Antibody Fv substitutions against Pyrococcus abyssi QueD

The target is the putative 6-carboxy-5,6,7,8-tetrahydropterin synthase (queD) of Pyrococcus abyssi, and the sequence shown may be one domain of it. The site spans helices, strands and their connecting loops, where charged side chains lie among hydrophobic patches and accessible backbone. The binder is an antibody Fv of 227 residues.

Target sequence: MKRVVSIKRRIYWTKEFDSSHFLELEYESKCRRLHGHTYRVEVEIEGEPNEHGMIFDFNHLSELIKTLDHKVIVSEKWVRYEEGYVLIEKNDKLLKLPRSEVVVIDKPNVTAEYIAEWISERILENAGENVREIRVRVWEDPRSYAEITLTLKPQGS

Starting design: VH: QVQLVESGGGVVQPGRSLRLSCTASGEDFSRYRMHWVRQAPAKGLEWVATISYDASKKQYADSVEGRFTFSRDNSQDTLYLQLNSLRPEDTAVYYCAKIWYTNEWYFDYWGQGTMVTVSS VL: AIRMTQSPSSFSASTGDRVTITCRASQGISNYVAWYQQKSGKAPKFLIYKASTLQSGVPSRFSGSGSGTDFTLTINSLQSEDFATYYCQQYHSYPLTFGQGTRVEIT

A model of the two together, with the target as the first chain:
């Protein structure tokens, strides 16, 4: 009789990135002002090794987080585009920034929850059939995080 | 893996209307900005329209603005392109397509297309 | 609207050939250029973004270069599956526009 009855495989990855943002809120808050965080992202992926012996390529995670690093993150709801620039209008702000300095996300606000959701969706787009679970945590300071867990339906079942 | 499926093409006379549909399988469609791109027979590609994830923002190519209307029903994961006042130059295969990031506007997923023919 | 002009419109080539396709923008567009491959009866296939970055899974024989107004796609040893029509696309500003296409045919 084998002593091992099953194998569960999980990888962990983490990286920090520096970004600025603001929140759309109907009430007074300092978060309505443009401000920055050193975010920490944690990624856990459960699955089986693919044909290359990997559950997920860590280089894809590194490249994804680079797209957020040293950027202003804004909601698509707040922006207009002018050749080479992003115009951002919200909360009595009018900003015109080079397009390369801005990340525009398809979310209604730029909370840690939506940033985590956005990251999880980008990971999912590169996940093979061997992946069963994607978990993303986004820490906006040392004490608080938001977490998104995607549980994946096996393809072909 | 996202599959995009277009439908609603056909043969119509100039001045008439058609409604194209696009559905996605296997994914929450309400999370994505979507596009229509068309290709006339034996010709190049032309971007037609875009719609934000919640339909709050839309843009159209000059060639179709005022005649085409892009809409979506996220409760049914369905996109619509209403083609009004059709002209022979609107004859094309119409593709539904998805961009990678909201401010990186290259198309990484395409449907198989639906053919619209406008002729007398 | 930004006009993208490809050249040549078509040419014949043999397997093993080096193929170069050019694309010129009517104004500066930095590196906001994508390239696509389209085979007859199929939807376009995405190859390159930011003028020179290969999409995952694209063979290394494909390369892109350029910035500003002049861009190239190079295939460094044409394979039988590479006979297709190739399009450049600018994504610097709306409306998004494509080149008219370059058809690569077998000799």

All structures here, and every rise, fall or tie in binding, are computed estimates rather than measurements. Residues are numbered sequentially along each chain, not by an antibody numbering scheme. Each design is made from the running best and compared with it, beginning with the starting design.

Design 1. Benchmarked against the running best, the light-chain p.Tyr32Asp variant ranks about equally for predicted binding. In CDR-L1, Tyr32 rests against target Arg99, whereas the aspartate forms a salt bridge with it. Light-chain His92 loses its backbone hydrogen bond to the same arginine, while the heavy chain picks up contacts with target Lys77, Asp106 and Glu125. A charge pair seems to be an even trade for the aromatic packing, and Tyr32 stays.

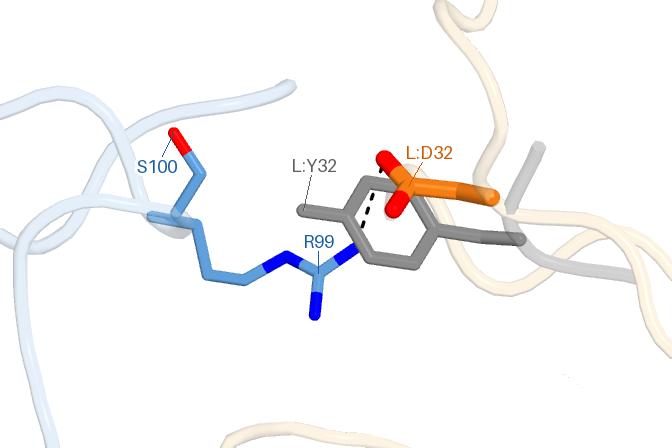
Light-chain p.Tyr32Asp, with the old side chain in gray, the new one in orange, and target Arg99 and Ser100 in blue. These views use one predicted model apiece and draw its polar contacts as dashes; the description keeps to bonds found in a majority of the models.

Design 2. For light-chain p.His92Lys, predicted binding moves in no clear direction. His92 in CDR-L3 lies against target Glu83 and hydrogen-bonds through its backbone to target Arg99. Lysine preserves these contacts and adds a salt bridge to Glu83. The attraction may be offset by the cost of desolvating the charges and ordering a flexible side chain. The substitution is not kept.

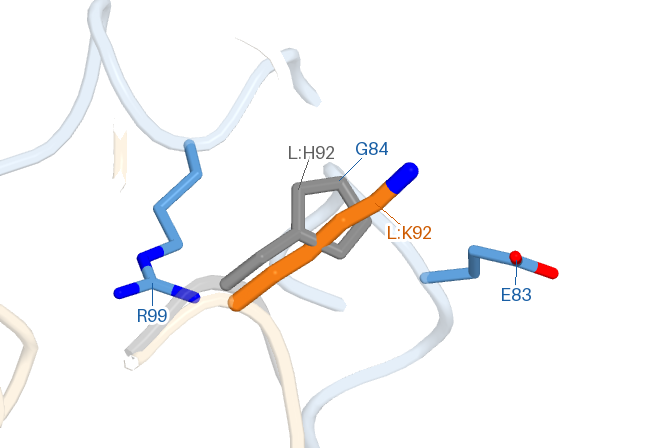
Light-chain p.His92Lys beside target Glu83, Gly84 and Arg99.

Design 3. Computationally, the binder carrying heavy-chain p.Trp105Glu binds very unfavorably compared with the running best. Trp105 in CDR-H3 presses against target Tyr81 and Arg99, both good partners for a broad aromatic ring. The glutamate variant cannot be placed reliably on the target, so its contacts are unknown. Loss of the ring's packing surface is a likely cause, and Trp105 is retained.

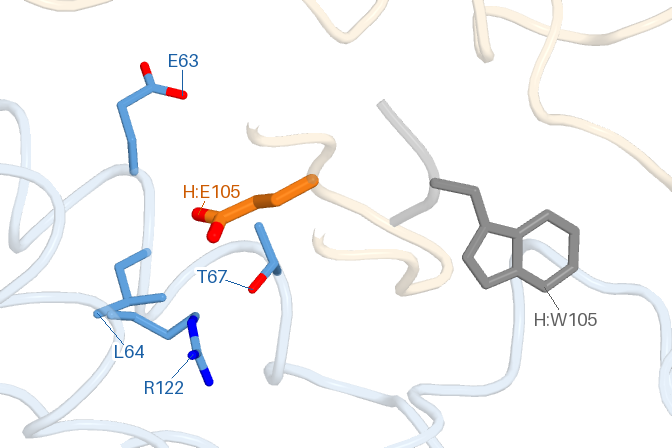
Heavy-chain p.Trp105Glu, with the earlier binder overlaid on the new pose and target Glu63, Leu64, Thr67 and Arg122 drawn.

Design 4. Set against the running best, the heavy-chain p.Lys57Phe variant ranks far lower for predicted binding. Lys57 in CDR-H2 donates hydrogen bonds to the backbone of target Glu76 and Val79 and lies along target Lys77. A phenylalanine side chain cannot make those bonds and brings no positive charge to the vicinity of Glu76. That probably explains the drop, although the variant has no dependable pose to inspect. Lys57 stays.

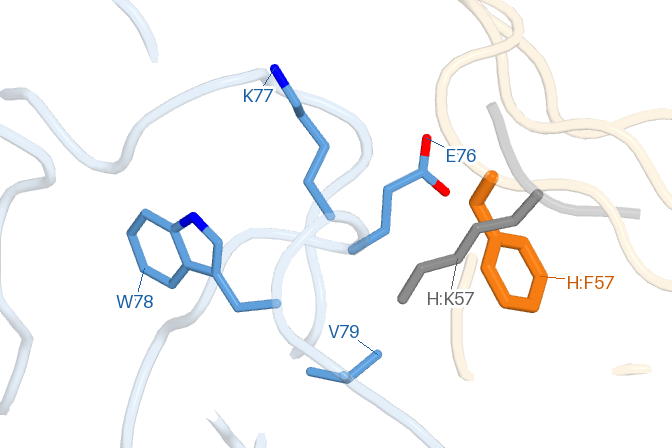
Heavy-chain p.Lys57Phe with target Glu76, Lys77, Trp78 and Val79.

Design 5. With light-chain p.His92Tyr, the direction of predicted binding is upward. Tyrosine keeps the histidine's contact with target Glu83 and its backbone hydrogen bond to target Arg99, and extends the packing to target Gly84. Since lysine here gives only a tie, covering more of this target loop appears to matter more than pairing with its charge. This design becomes the running best.

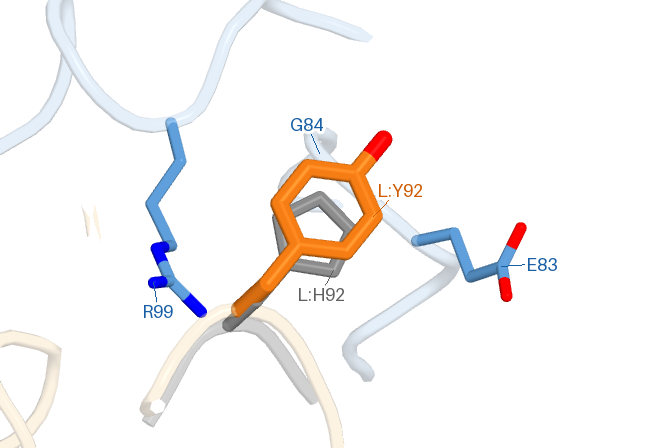
Light-chain p.His92Tyr beside target Glu83, Gly84 and Arg99.

Design 6. The binder carrying light-chain p.Tyr91Gln is computed to bind much less favorably than the running best. Either residue at this CDR-L3 position hydrogen-bonds to target Arg99 through its backbone, but with glutamine the Fv sits differently. Heavy-chain Lys57 loses its bonds to the backbone of target Glu76 and Val79, heavy-chain Tyr101 leaves target Trp118, and heavy-chain Glu27 approaches the like charge of target Glu125. New hydrogen bonds elsewhere evidently do not compensate. The tyrosine ring may support the arrangement of the binding loops, and it is retained.

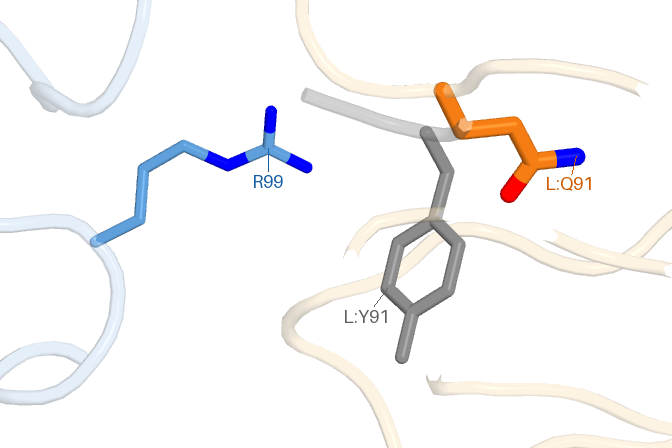
Light-chain p.Tyr91Gln with target Arg99.

Design 7. Benchmarked against the running best, heavy-chain p.Arg31Asn ranks about level for predicted binding. Arg31 in CDR-H1 forms salt bridges with target Glu117 and Glu121 in the starting model, close to the like charge of target Lys107, but in the running best it only grazes target Asp106. Asparagine sits against Glu121 and hydrogen-bonds to it. Meanwhile, light-chain Gln27 loses its bond to target Glu83, and heavy-chain Asp54 nears the similarly charged target Glu76. The gains and losses plausibly cancel, and the running best is unchanged.

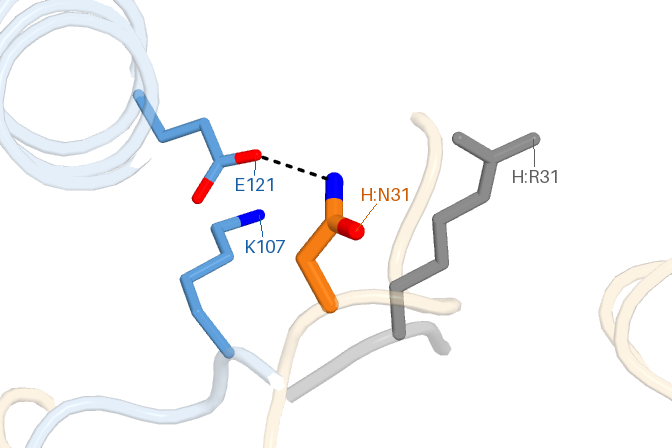
Heavy-chain p.Arg31Asn with target Lys107 and Glu121.

Design 8. Heavy-chain p.Arg31Ser moves predicted binding upward. In place of the arginine's glancing contact with target Asp106, serine hydrogen-bonds to target Lys107 and Glu121. A small hydroxyl that can both donate and accept seems to suit this oppositely charged pair, of which asparagine engages only the glutamate. Heavy-chain Lys57 also gains a salt bridge with target Glu76, and the backbone of heavy-chain Arg33 bonds to Asp106. Ser31 is carried forward alongside light-chain Tyr92.

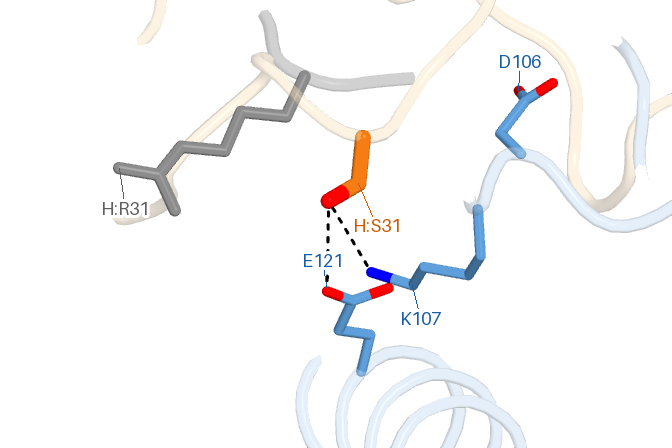
Heavy-chain p.Arg31Ser with target Asp106, Lys107 and Glu121.

Design 9. Computationally, the binder carrying heavy-chain p.Arg33Tyr/p.Thr102Arg binds far less favorably than the running best. Arg33 in CDR-H1 has a salt bridge to target Glu76 and a backbone hydrogen bond to target Asp106. Thr102 in CDR-H3 nestles against target Val104 and Asp106 and bonds to the valine's backbone. The variant yields no trustworthy pose. Removing the charge pair, crowding a snug position with arginine, or both could be responsible, and neither substitution is kept.

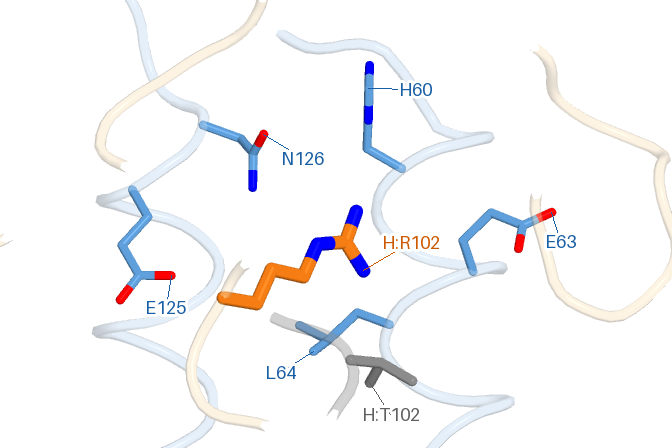
Heavy-chain p.Thr102Arg, with the earlier binder overlaid on the new pose and target His60, Glu63, Leu64, Glu125 and Asn126 drawn.

Design 10. Compared with the running best, the heavy-chain p.Thr102Asn variant ranks about equally for predicted binding. Asparagine still touches target Val104 but gives up the threonine's bond to that residue's backbone. It instead hydrogen-bonds to target Asp106 and, through its own backbone, to target Tyr81. Elsewhere in the heavy chain, Gln1 reaches target Asn126 and Ala127, while Tyr32 parts from target Glu125 and Asn103 from target Tyr81. This looks like an even exchange, and Thr102 stays.

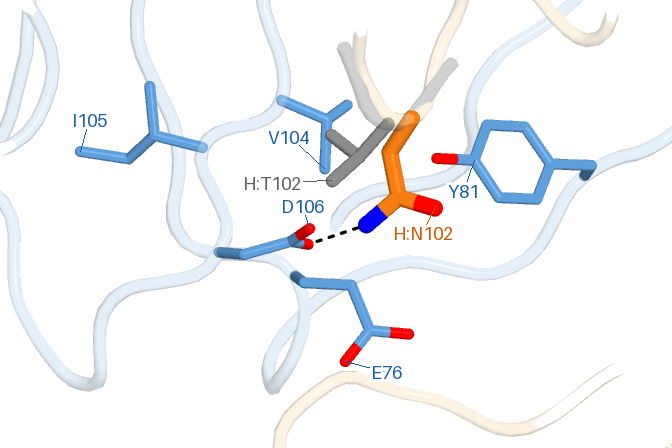
Heavy-chain p.Thr102Asn among target Glu76, Tyr81, Val104, Ile105 and Asp106.

Design 11. For heavy-chain p.Asp28Val/p.Thr102Ser, the predicted change in binding is upward. Asp28 in CDR-H1 has no lasting contact with the target, and valine just brushes target Glu121. Ser102 trades the threonine's contacts for the same ones that asparagine makes with target Tyr81, Val104 and Asp106. Heavy-chain Trp100 gains packing against target Leu64, while heavy-chain Tyr32 loses its packing against target Glu125. The benefit could come from removing an acid near Glu121 or from the smaller side chain at position 102, but neither substitution is tested alone. Both are carried forward.

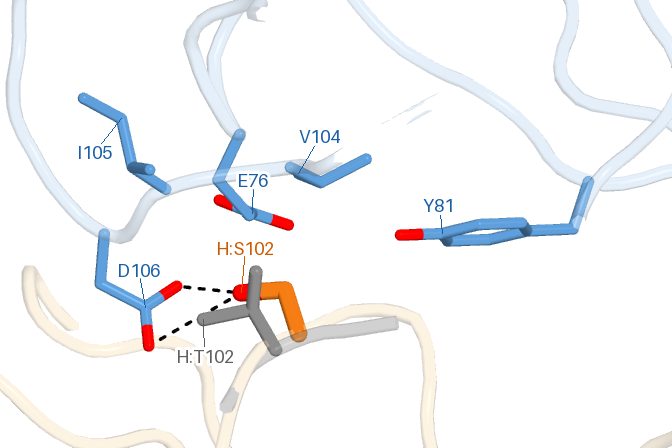
Heavy-chain p.Thr102Ser among target Glu76, Tyr81, Val104, Ile105 and Asp106.

Design 12. The binder carrying heavy-chain p.Glu27Met is modelled as binding more favorably than the running best. Glu27 in CDR-H1 leans on target Leu124, which methionine only skims. Heavy-chain Tyr32 regains its packing against target Glu125, while heavy-chain Tyr53 and Tyr109 lose contact with target Glu76 and Glu125, respectively. These contacts do not readily explain the gain. One possibility is that it helps to remove a negative charge near the target helix bearing Glu121 and Glu125. This design becomes the running best.

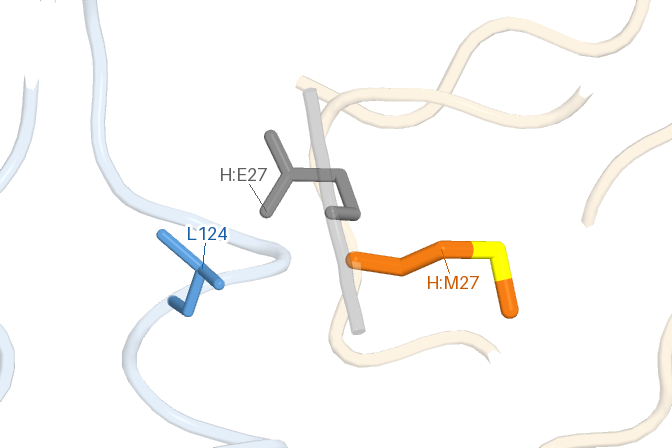
Heavy-chain p.Glu27Met with target Leu124.

Design 13. Benchmarked against the running best, the heavy-chain p.Trp105Asp variant ranks lower for predicted binding. The short aspartate makes no consistent target contact, so the tryptophan's packing against target Tyr81 and Arg99 goes unreplaced. Heavy-chain Asn103 also comes away from Tyr81, and heavy-chain Arg33 loses its salt bridge with target Glu76. As with glutamate, an acid seems a poor replacement for the ring despite the nearby Arg99. Trp105 stays.

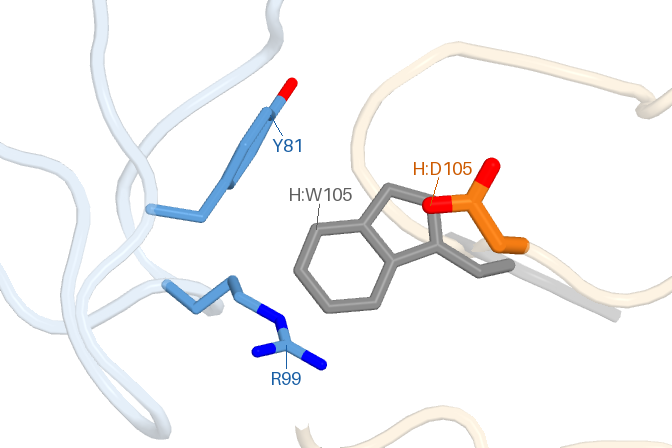
Heavy-chain p.Trp105Asp with target Tyr81 and Arg99.

Design 14. With heavy-chain p.Asn103Trp, the direction of predicted binding is downward. Asn103 in CDR-H3 fits against target Tyr81 and Val104, and its side chain hydrogen-bonds to the backbone of target Arg99, Val102 and Val104. Tryptophan spreads farther, onto target Val79, Arg80 and Val86, and keeps the bond from its own backbone to Arg99. However, the side-chain hydrogen bonds disappear, as does the backbone bond from heavy-chain Ser102 to Tyr81. Broader packing apparently cannot replace a well-matched amide, and the substitution is not kept.

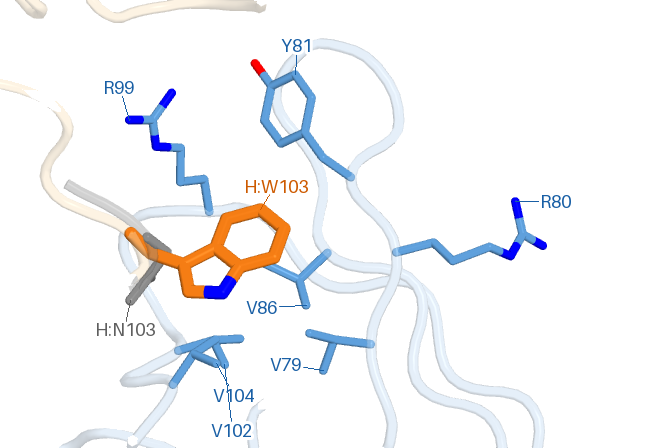
Heavy-chain p.Asn103Trp among target Val79, Arg80, Tyr81, Val86, Arg99, Val102 and Val104.

The best overall is design 12, which carries heavy-chain p.Glu27Met/p.Asp28Val/p.Arg31Ser/p.Thr102Ser and light-chain p.His92Tyr. It ranks far above the starting design for predicted binding, and its interface is modelled with confidence.

Final design: VH: QVQLVESGGGVVQPGRSLRLSCTASGMVFSSYRMHWVRQAPAKGLEWVATISYDASKKQYADSVEGRFTFSRDNSQDTLYLQLNSLRPEDTAVYYCAKIWYSNEWYFDYWGQGTMVTVSS VL: AIRMTQSPSSFSASTGDRVTITCRASQGISNYVAWYQQKSGKAPKFLIYKASTLQSGVPSRFSGSGSGTDFTLTINSLQSEDFATYYCQQYYSYPLTFGQGTRVEIT

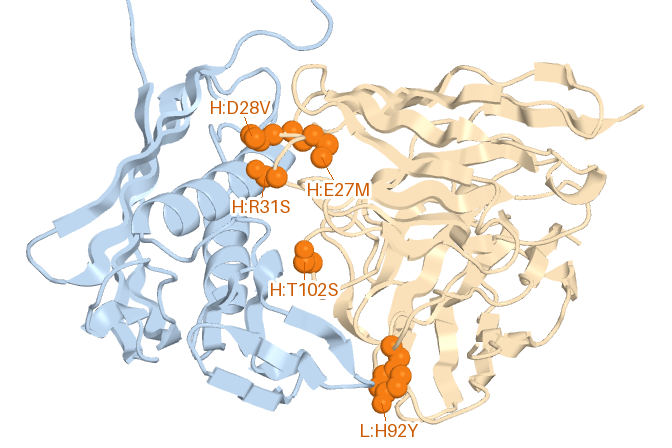
The whole final complex, with the target in pale blue, the binder in pale orange and the side chains that differ from the start as orange spheres.

The predictions favor a binder that covers target Tyr81 and Arg99 with aromatic surface and hydrogen-bonds to the nearby target backbone. In the heavy chain, that means tryptophan at 105, a compact amide at 103 and a positively charged donor at 57. In the light chain, they favor tyrosine at 92, against target Glu83 and Gly84, and at 91, where it probably steadies the pose.

Near target Lys107 and Glu121, the predictions favor a small hydroxyl at heavy-chain 31. The best design also has uncharged residues at heavy-chain 27 and 28, serine at 102, and arginine at 33 paired with target Glu76, although the choices at 28, 33 and 102 rest on combined substitutions. New salt bridges from light-chain 32 or 92 bring no predicted advantage. The changes to avoid are acids at heavy-chain 105, bulky aromatics at heavy-chain 57 or 103, glutamine at light-chain 91, and heavy-chain Tyr33 together with Arg102.